Recognition of ribosome-binding factor A by a minibinder

A lone tryptophan lies on a beta strand of bacterial ribosome-binding factor A, among charged side chains and near a helix bearing isoleucine and leucines. This surface was the target of a helical minibinder of 74 residues.

Target sequence: MSTRLDQVNKNIQRVFGEILQQEADLPTNVLVTISRVDTTPNMRHTHVWLYIQPLSAAKKTMESLTEQLFTLQGSLNRMLDRKRIPRVALRIDYGAEHADKIERRLNQLRQDEDTESS

Starting binder: SMQEAYQAFMDGLDRGDPEERLEAFAAAIRIKNPGLSRSTARRKAEVLLREYSPDEIAVLLNYQAQEAEREANQ

The predicted pose of the binder on its target:
């Protein structure tokens, strides 16, 4: 059963995805898709996670989108026509393989307290 | 919960608060490894935050929160 936040997230993903396709100025040969949207329970912020291909262009593309964000946020506010619209924060989704790499590194760490010797 | 730790980390990221990020990440580590002491989890979090950017740690926590949600729904 969907929660209110789940429905807000779905609406933002659909509408903000349209805004990105129609209004964002993106570098040539760069593909941007929304992988996940999550909104804080207090409705202050929504994190929009972006897959950016090729990954080598991700940082420059993110800088460009960040410069445009005020305008893109304005379009979102108008298209949702809601009294309260969360502030969008953009995040690069580096992918599940990258997350797994970090988790493996975390699990490899030894602590000073790991030594048990007679 | 893992969702609470993820949200706390994102709050720290949004506010630019490195201590809030550190505490949230340490809490997430203990959720995944309940046998770890608070001091051990904090030390691991400190090491990882020196090796990876906060944005990269946020990706990890996002995927861990999603995993926890899927497991709760099974």
């Amino acid at each position: 059963m969907s929660t209110r936040l789940d429905q807000v997230n779905k609406n933002i993903q659909r509408v903000f995805g349209e805004i990105l396709q129609q209004e964002a100025d993106l570098p040539t040969n760069v593909l941007v898709t929304i992988s996940r949207v999550d909104t804080t329970p207090n409705m202050r912020h929504t994190h929009v996670w972006l897959y950016i291909q090729p990954l080598s262009a991700a940082k420059k593309t993110m800088e460009s989108l960040t410069e445009q964000l005020f305008t893109l946020q304005g379009s979102l506010n108008r298209m949702l026509d809601r009294k309260r619209i969360p502030r969008v924060a953009l995040r690069i989704d580096y992918g599940a393989e990258h997350a797994d790499k970090i988790e493996r590194r975390l699990n490899q760490l030894r602590q000073d307290e790991d030594t048990e010797s007679s | 919960s893992m969702q609470e730790a993820y949200q706390a980390f994102m709050d720290g990221l949004d506010r630019g608060d490195p201590e809030e990020r550190l505490e949230a990440f340490a809490a997430a580590i203990r959720i995944k490894n309940p046998g770890l002491s608070r001091s051990t989890a904090r030390r691991k979090a400190e090491v990882l935050l020196r090796e990876y950017s906060p944005d990269e740690i946020a990706v990890l926590l996002n995927y861990q929160a999603q995993e926890a949600e899927r497991e709760a729904n099974q």

All structures and mutational effects described here were predicted by computation, not measured. Each mutant was built on and compared with the baseline, the best design up to that point.

The first mutant changed Glu51 to Leu in binder helix 3, and Asp55 to Ala and Glu56 to Asp in helix 4. Glu51 and Asp55 had formed salt bridges with target Arg105 and Arg91, while Glu56 lay against target Tyr94 and His98. The mutations rendered predicted binding far weaker. Both bridges vanished, and the shorter Asp56 kept a hydrogen bond to His98 but lost the packing. Any of these losses could have contributed.

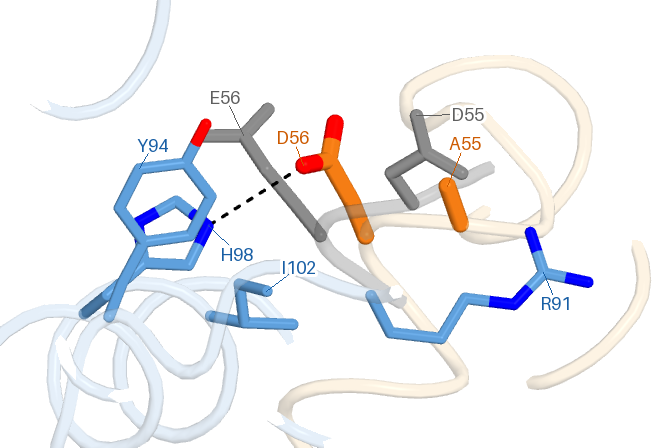
Glu56 to Asp and Asp55 to Ala, with old side chains gray, new ones orange, and target Arg91, Tyr94, His98 and Ile102 blue. Each close-up shows one of several predicted models, with close polar atoms joined by dashes; the text follows the consensus of the predictions, so the two can differ.

Next came Ile29 to Val in helix 2 and Ala58 to Ile in helix 4, positions touching target Leu106 and Trp49, respectively. This mutant was predicted to bind much less tightly than the baseline. Both contacts persisted, but binder Met10 left Trp49, suggesting that the branched isoleucine crowded the ring's surroundings.

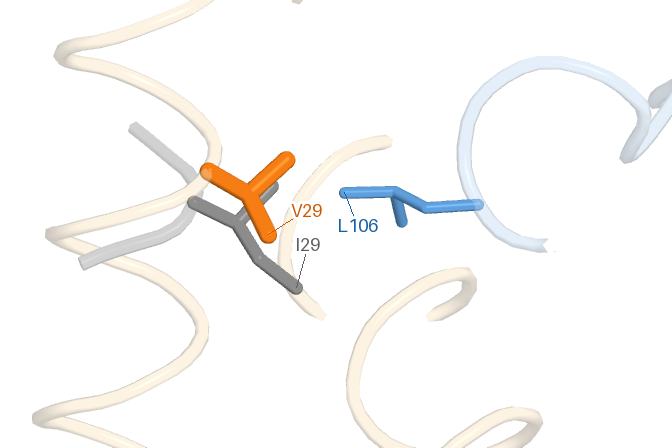
Ile29 to Val beside target Leu106.

Asp14 to Tyr in helix 1 and Asp55 to Gln replaced the acids paired with target Arg91; Asp14 had also hydrogen-bonded to target His47. With these introduced, the design became a far weaker binder in the prediction. Tyr14 rested on target His45, and Gln55 only grazed Arg91. Neutral side chains apparently could not stand in for carboxylates around this positive charge.

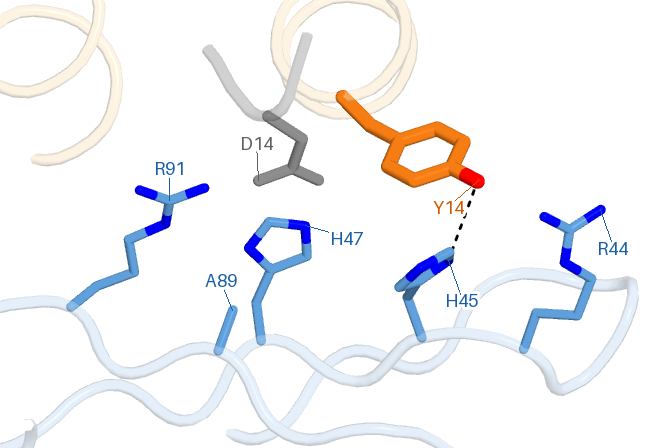
Asp14 to Tyr near target His45, His47 and Arg91.

Met10 to Ser, Arg43 to Gln and Asp55 to Ile followed. Met10, in helix 1, had nestled against target His47, Trp49 and Arg91, while Arg43, in helix 3, paired with target Glu113 and Asp55 with Arg91. The computed effect was a large loss of engagement. The binder could not be placed reliably, so the removal of hydrophobic bulk and charge pairs was only a plausible cause.

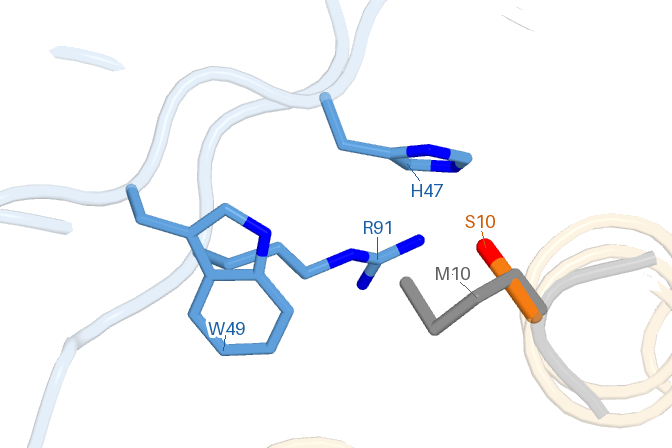
Met10 to Ser, laid onto the baseline's pose, with target His47, Trp49 and Arg91.

Met10 to Asp and Glu56 to Ile altered the residues lying against target Trp49 and His98, respectively. Judged against the baseline, the modelled hold was far looser. Again no dependable arrangement emerged. A charge in place of methionine may have been costly, as may the loss of a hydrogen-bonding partner for His98.

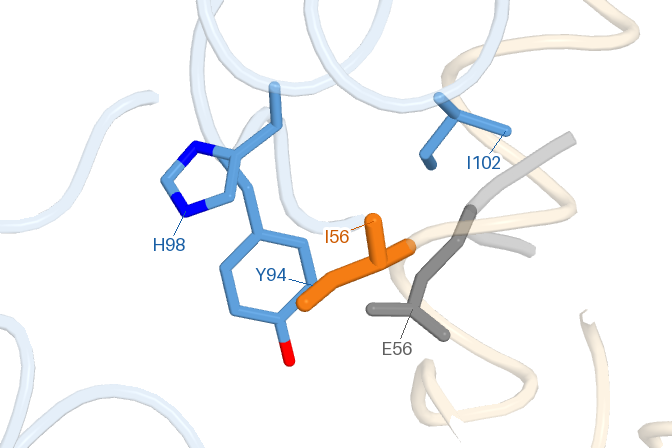
Glu56 to Ile near target Tyr94, His98 and Ile102.

Another mutant combined Arg43 to Lys with Val59 to Ser and Gln66 to Pro in helix 4. On the target, Arg43 had met Glu113, Val59 both Trp49 and Tyr94, and Gln66 Arg36. Binding was expected to be better, and this mutant became the baseline. Lys43 and Pro66 made no lasting contacts, but Ser59 hydrogen-bonded to the backbone of Tyr94. Binder Ile57 also reached target Ile102, and binder Gln64 bonded to target Glu103. The serine hydroxyl, making a bond impossible for valine, offered the likeliest explanation, though it was not tested alone.

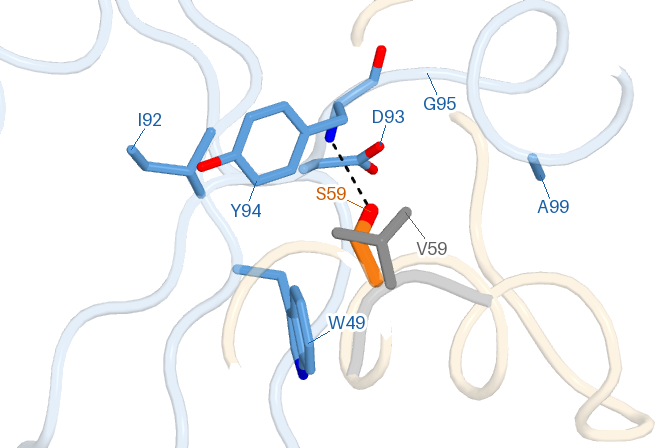
Val59 to Ser near target Trp49, Asp93 and Tyr94.

Tyr52 to Phe, in a binder loop, accompanied Ser59 to Val and Glu69 to Ser. The old residues had touched target Ile102, Tyr94 and, faintly, Arg36. These mutations left predicted binding much weaker. Phe52 added packing against target Arg105, Ser69 had no stable partner, and Val59 regained target Trp49 without the backbone bond. The Gln64 bond also disappeared, so added packing seemingly did not repay the polar losses.

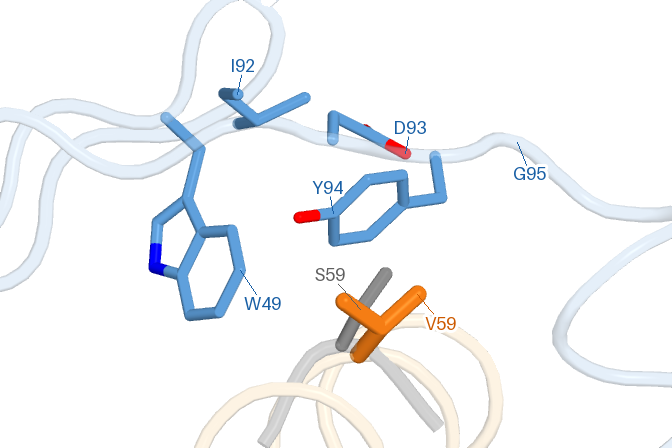
Ser59 to Val near target Trp49 and Tyr94.

Lys44 to Leu in helix 3 and Leu60 to Met in helix 4 both faced the target helix, where Lys44 had touched Leu106 and Arg110, and Leu60 had touched Ala99, Ile102 and Glu103. The mutant was modelled as binding about as tightly as the baseline and was not retained. Leu44 added target Leu109 while Met60 lost Glu103, perhaps an even trade.

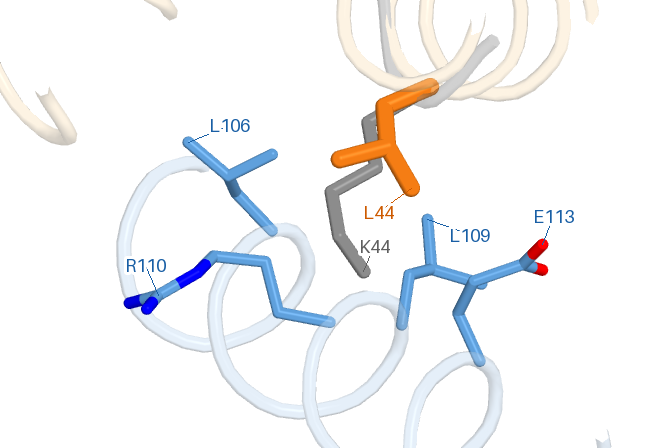
Lys44 to Leu with target Leu106, Leu109, Arg110 and Glu113.

Lys44 to Phe, again opposite target Leu106 and Arg110, was then paired with Pro66 to Gln, replacing a proline that had no steady partner. The design became a tighter predicted binder and the new baseline. Phe44 spread across target Leu106, Leu109, Arg110 and Glu113, Gln66 returned to target Arg36, and binder Lys43 paired with Glu113. Either the broad ring or the removal of a helix-disrupting proline could have accounted for the gain.

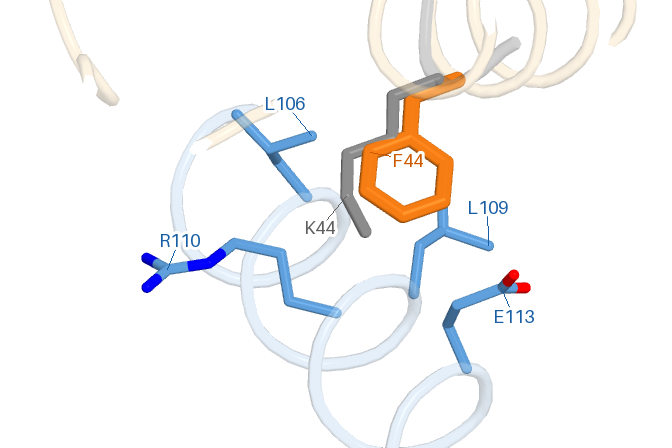
Lys44 to Phe with target Leu106, Leu109, Arg110 and Glu113.

Asn33 to Glu, in a loop, and Glu56 to Tyr replaced hydrogen-bonding partners of target Arg110 and His98. Computed engagement was reduced. Glu33 formed a salt bridge with Arg110, whereas Tyr56 lay against target Tyr94 and His98 without the hydrogen bond, a loss that may have outweighed the new charge pair.

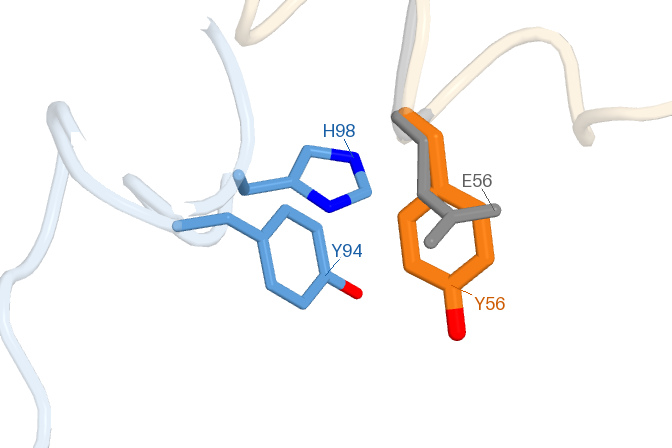
Glu56 to Tyr beside target Tyr94 and His98.

Gln3 to Arg, Val47 to Ile and Ile57 to Leu came next. Gln3, in helix 1, had brushed target Arg36; Val47 and Ile57, in helices 3 and 4, rested on target Leu109 and Ile102. The predicted hold was neither clearly firmer nor looser, and the baseline stood. Both hydrophobic contacts survived. Arg3 paired with target Asp38 but approached the positive Arg36, so attraction and repulsion may have cancelled.

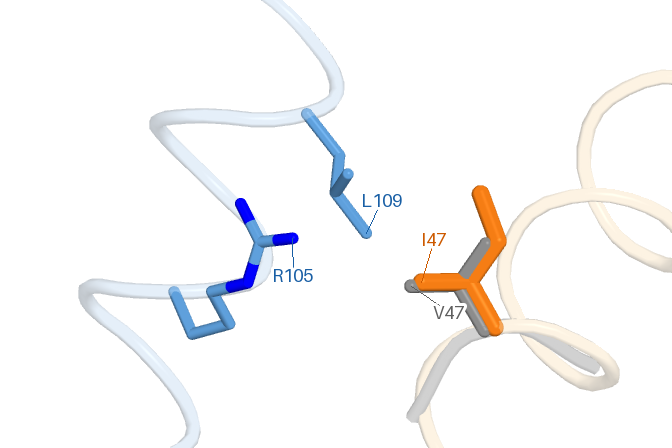
Val47 to Ile near target Arg105 and Leu109.

Met10 to Val and Asp55 to His changed the methionine against target His47, Trp49 and Arg91, and an acid paired with that arginine. Binding was expected to be far poorer. Val10 reached only His47, and His55 merely skimmed target Tyr94. Valine was probably too short, and histidine lacked the complementary charge.

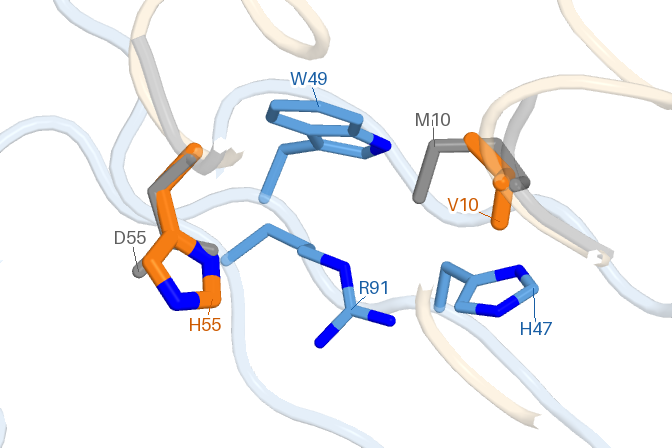
Met10 to Val and Asp55 to His with target His47, Trp49 and Arg91.

Ser59 to Val, at the bond to the target Tyr94 backbone, was combined with Leu60 to Asn, opposite target Ala99, Ile102 and Glu103. The pair greatly lowered predicted affinity. Val59 again traded the bond for contact with target Trp49, while Asn60 hydrogen-bonded to Glu103 and the Ala99 backbone. The result fitted a role for the serine, although burying a polar asparagine may also have carried a cost.

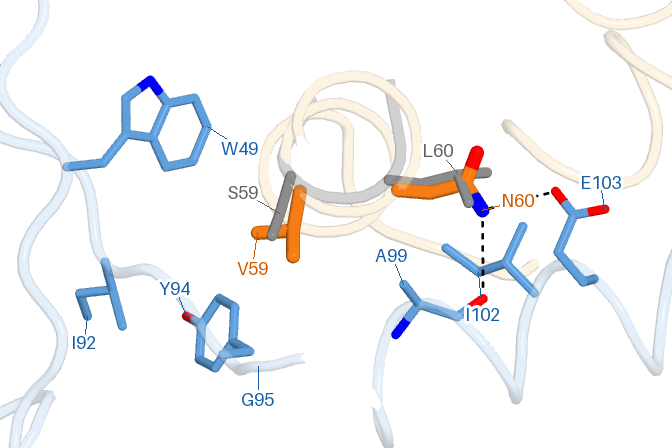
Ser59 to Val and Leu60 to Asn near target Trp49, Tyr94, Ala99 and Glu103.

Tyr6 to Ile, Phe44 to Asn and Glu51 to Pro followed. Tyr6, in helix 1, had hydrogen-bonded to target Asp38 and Trp49, Phe44 had covered the target helix, and Glu51 had paired with target Arg105. The mutant was computed to engage far less tightly. Ile6 and Pro51 lost regular contact, Asn44 kept only target Leu106 and Leu109, and binder Asp55 lost its salt bridge. Proline may also have strained helix 3.

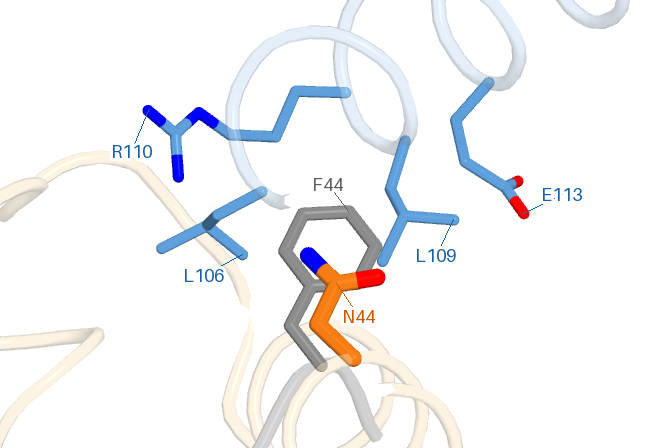
Phe44 to Asn with target Leu106, Leu109, Arg110 and Glu113.

Gln3 to Asp, Glu56 to Asn and Ser59 to Asp altered a glancing contact with target Arg36 and hydrogen bonds to target His98 and Tyr94. The design became a much weaker predicted binder. Its placement was too uncertain for contacts to explain this, though a carboxylate cannot donate a hydrogen bond as serine can.

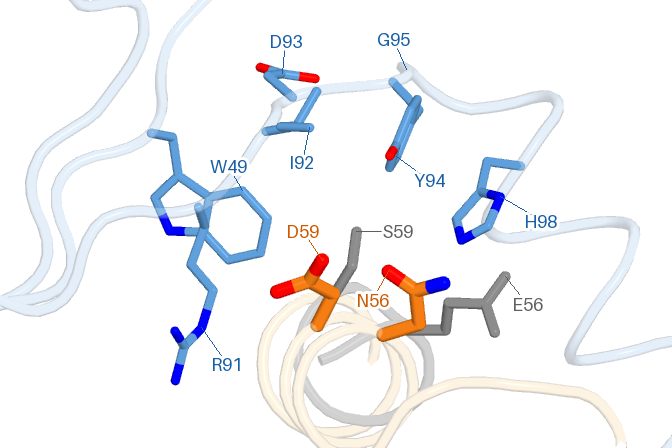
Ser59 to Asp and Glu56 to Asn near target Asp93, Tyr94 and His98.

Leu13 to Asp in helix 1 joined Asn62 to Tyr and Gln64 to Tyr in helix 4. Leu13 had leaned on target Arg91, and the amides had bonded to target Arg36 and Glu103. Modelled engagement was comparable, leaving the baseline unchanged. Asp13 formed a salt bridge with Arg91, and the tyrosines replaced hydrogen bonds with packing, apparently a balanced exchange.

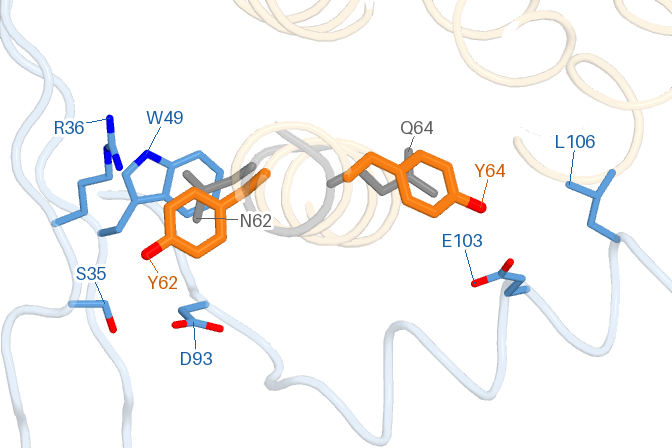
Asn62 to Tyr and Gln64 to Tyr near target Arg36, Trp49 and Glu103.

Tyr6 to Phe, Gln7 to Asn and Leu13 to Trp all lay in helix 1. On the target, Tyr6 had bonded to Asp38 and Trp49, Gln7 had grazed Asp38 and Thr40, and Leu13 had touched Arg91. The predicted hold was looser than the baseline's. Phe6 kept its ring against Trp49 without the hydrogen bonds, and Asn7 fell out of contact. Trp13 lay on Arg91, which lost its bridge to binder Asp55. Either the missing hydroxyl or the bulky tryptophan could have been responsible.

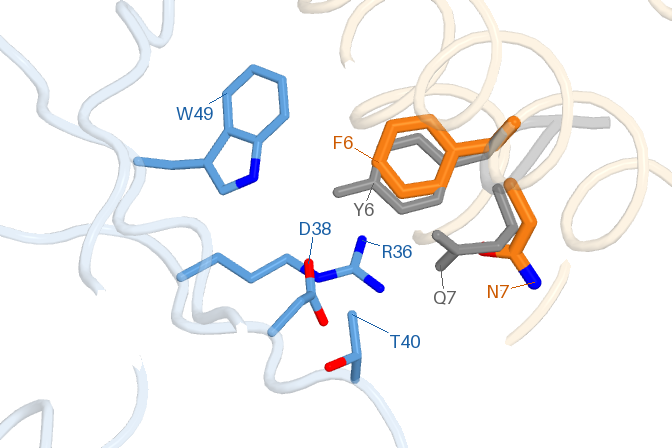
Tyr6 to Phe and Gln7 to Asn with target Arg36, Asp38, Thr40 and Trp49.

Phe44 to Lys and Tyr63 to His replaced the ring spanning target Leu106 to Glu113 and a helix 4 ring against target Ala96 and Ala99. Binding was expected to be similar, and the baseline was kept. Lys44 retained most of the packing, while His63 added a hydrogen bond to target Asp93. Either histidine compensated or Phe44 had mattered little.

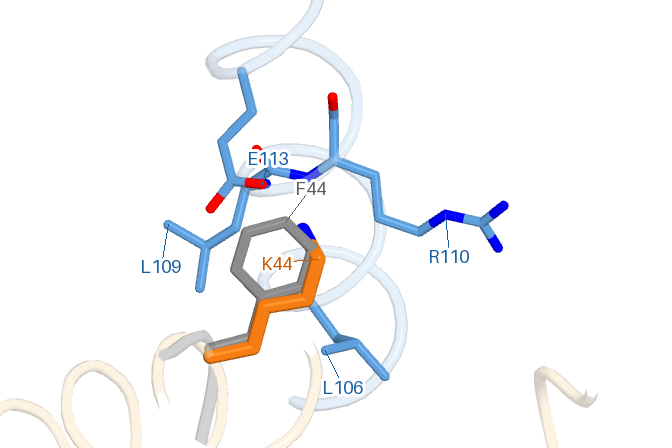
Phe44 to Lys with target Leu106, Leu109, Arg110 and Glu113.

The best design therefore carried Arg43 to Lys, Lys44 to Phe and Val59 to Ser, with Gln66 restored. It was predicted to bind far better than the starting binder, through a confidently modelled interface.

Final binder: SMQEAYQAFMDGLDRGDPEERLEAFAAAIRIKNPGLSRSTARKFAEVLLREYSPDEIASLLNYQAQEAEREANQ

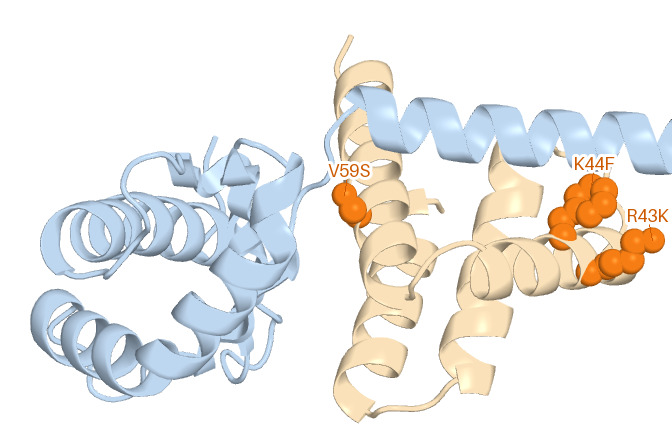
The final complex, with the target pale blue, the binder pale orange and side chains differing from the start as orange spheres.

Because mutations always came in groups, the preferences of single positions remained inferences. Against the target's strands, the predictions favored a long hydrophobic residue at binder position 10 beside Trp49, a tyrosine at 6 bonding to Asp38 and Trp49, and acids at 14 and 55 around Arg91. Where the target's loop met its helix, they favored a small hydroxyl side chain at 59 for the Tyr94 backbone and a glutamate at 56, long enough both to pack and to bond to His98.

Along the target helix, the favored design laid hydrophobic binder residues 29, 44, 47, 48, 57 and 60 over Ile102, Leu106 and Leu109, with an acid at 51 facing Arg105. Positions 47, 57 and 60 accepted similar hydrophobic replacements, and 13, 44 and 62 to 64 allowed some wider variation. The predictions argued against shortening Met10, neutralizing the acidic partners of Arg91, crowding Trp49 from position 58, or giving up the hydrogen bonds at 6, 56 and 59 for packing alone.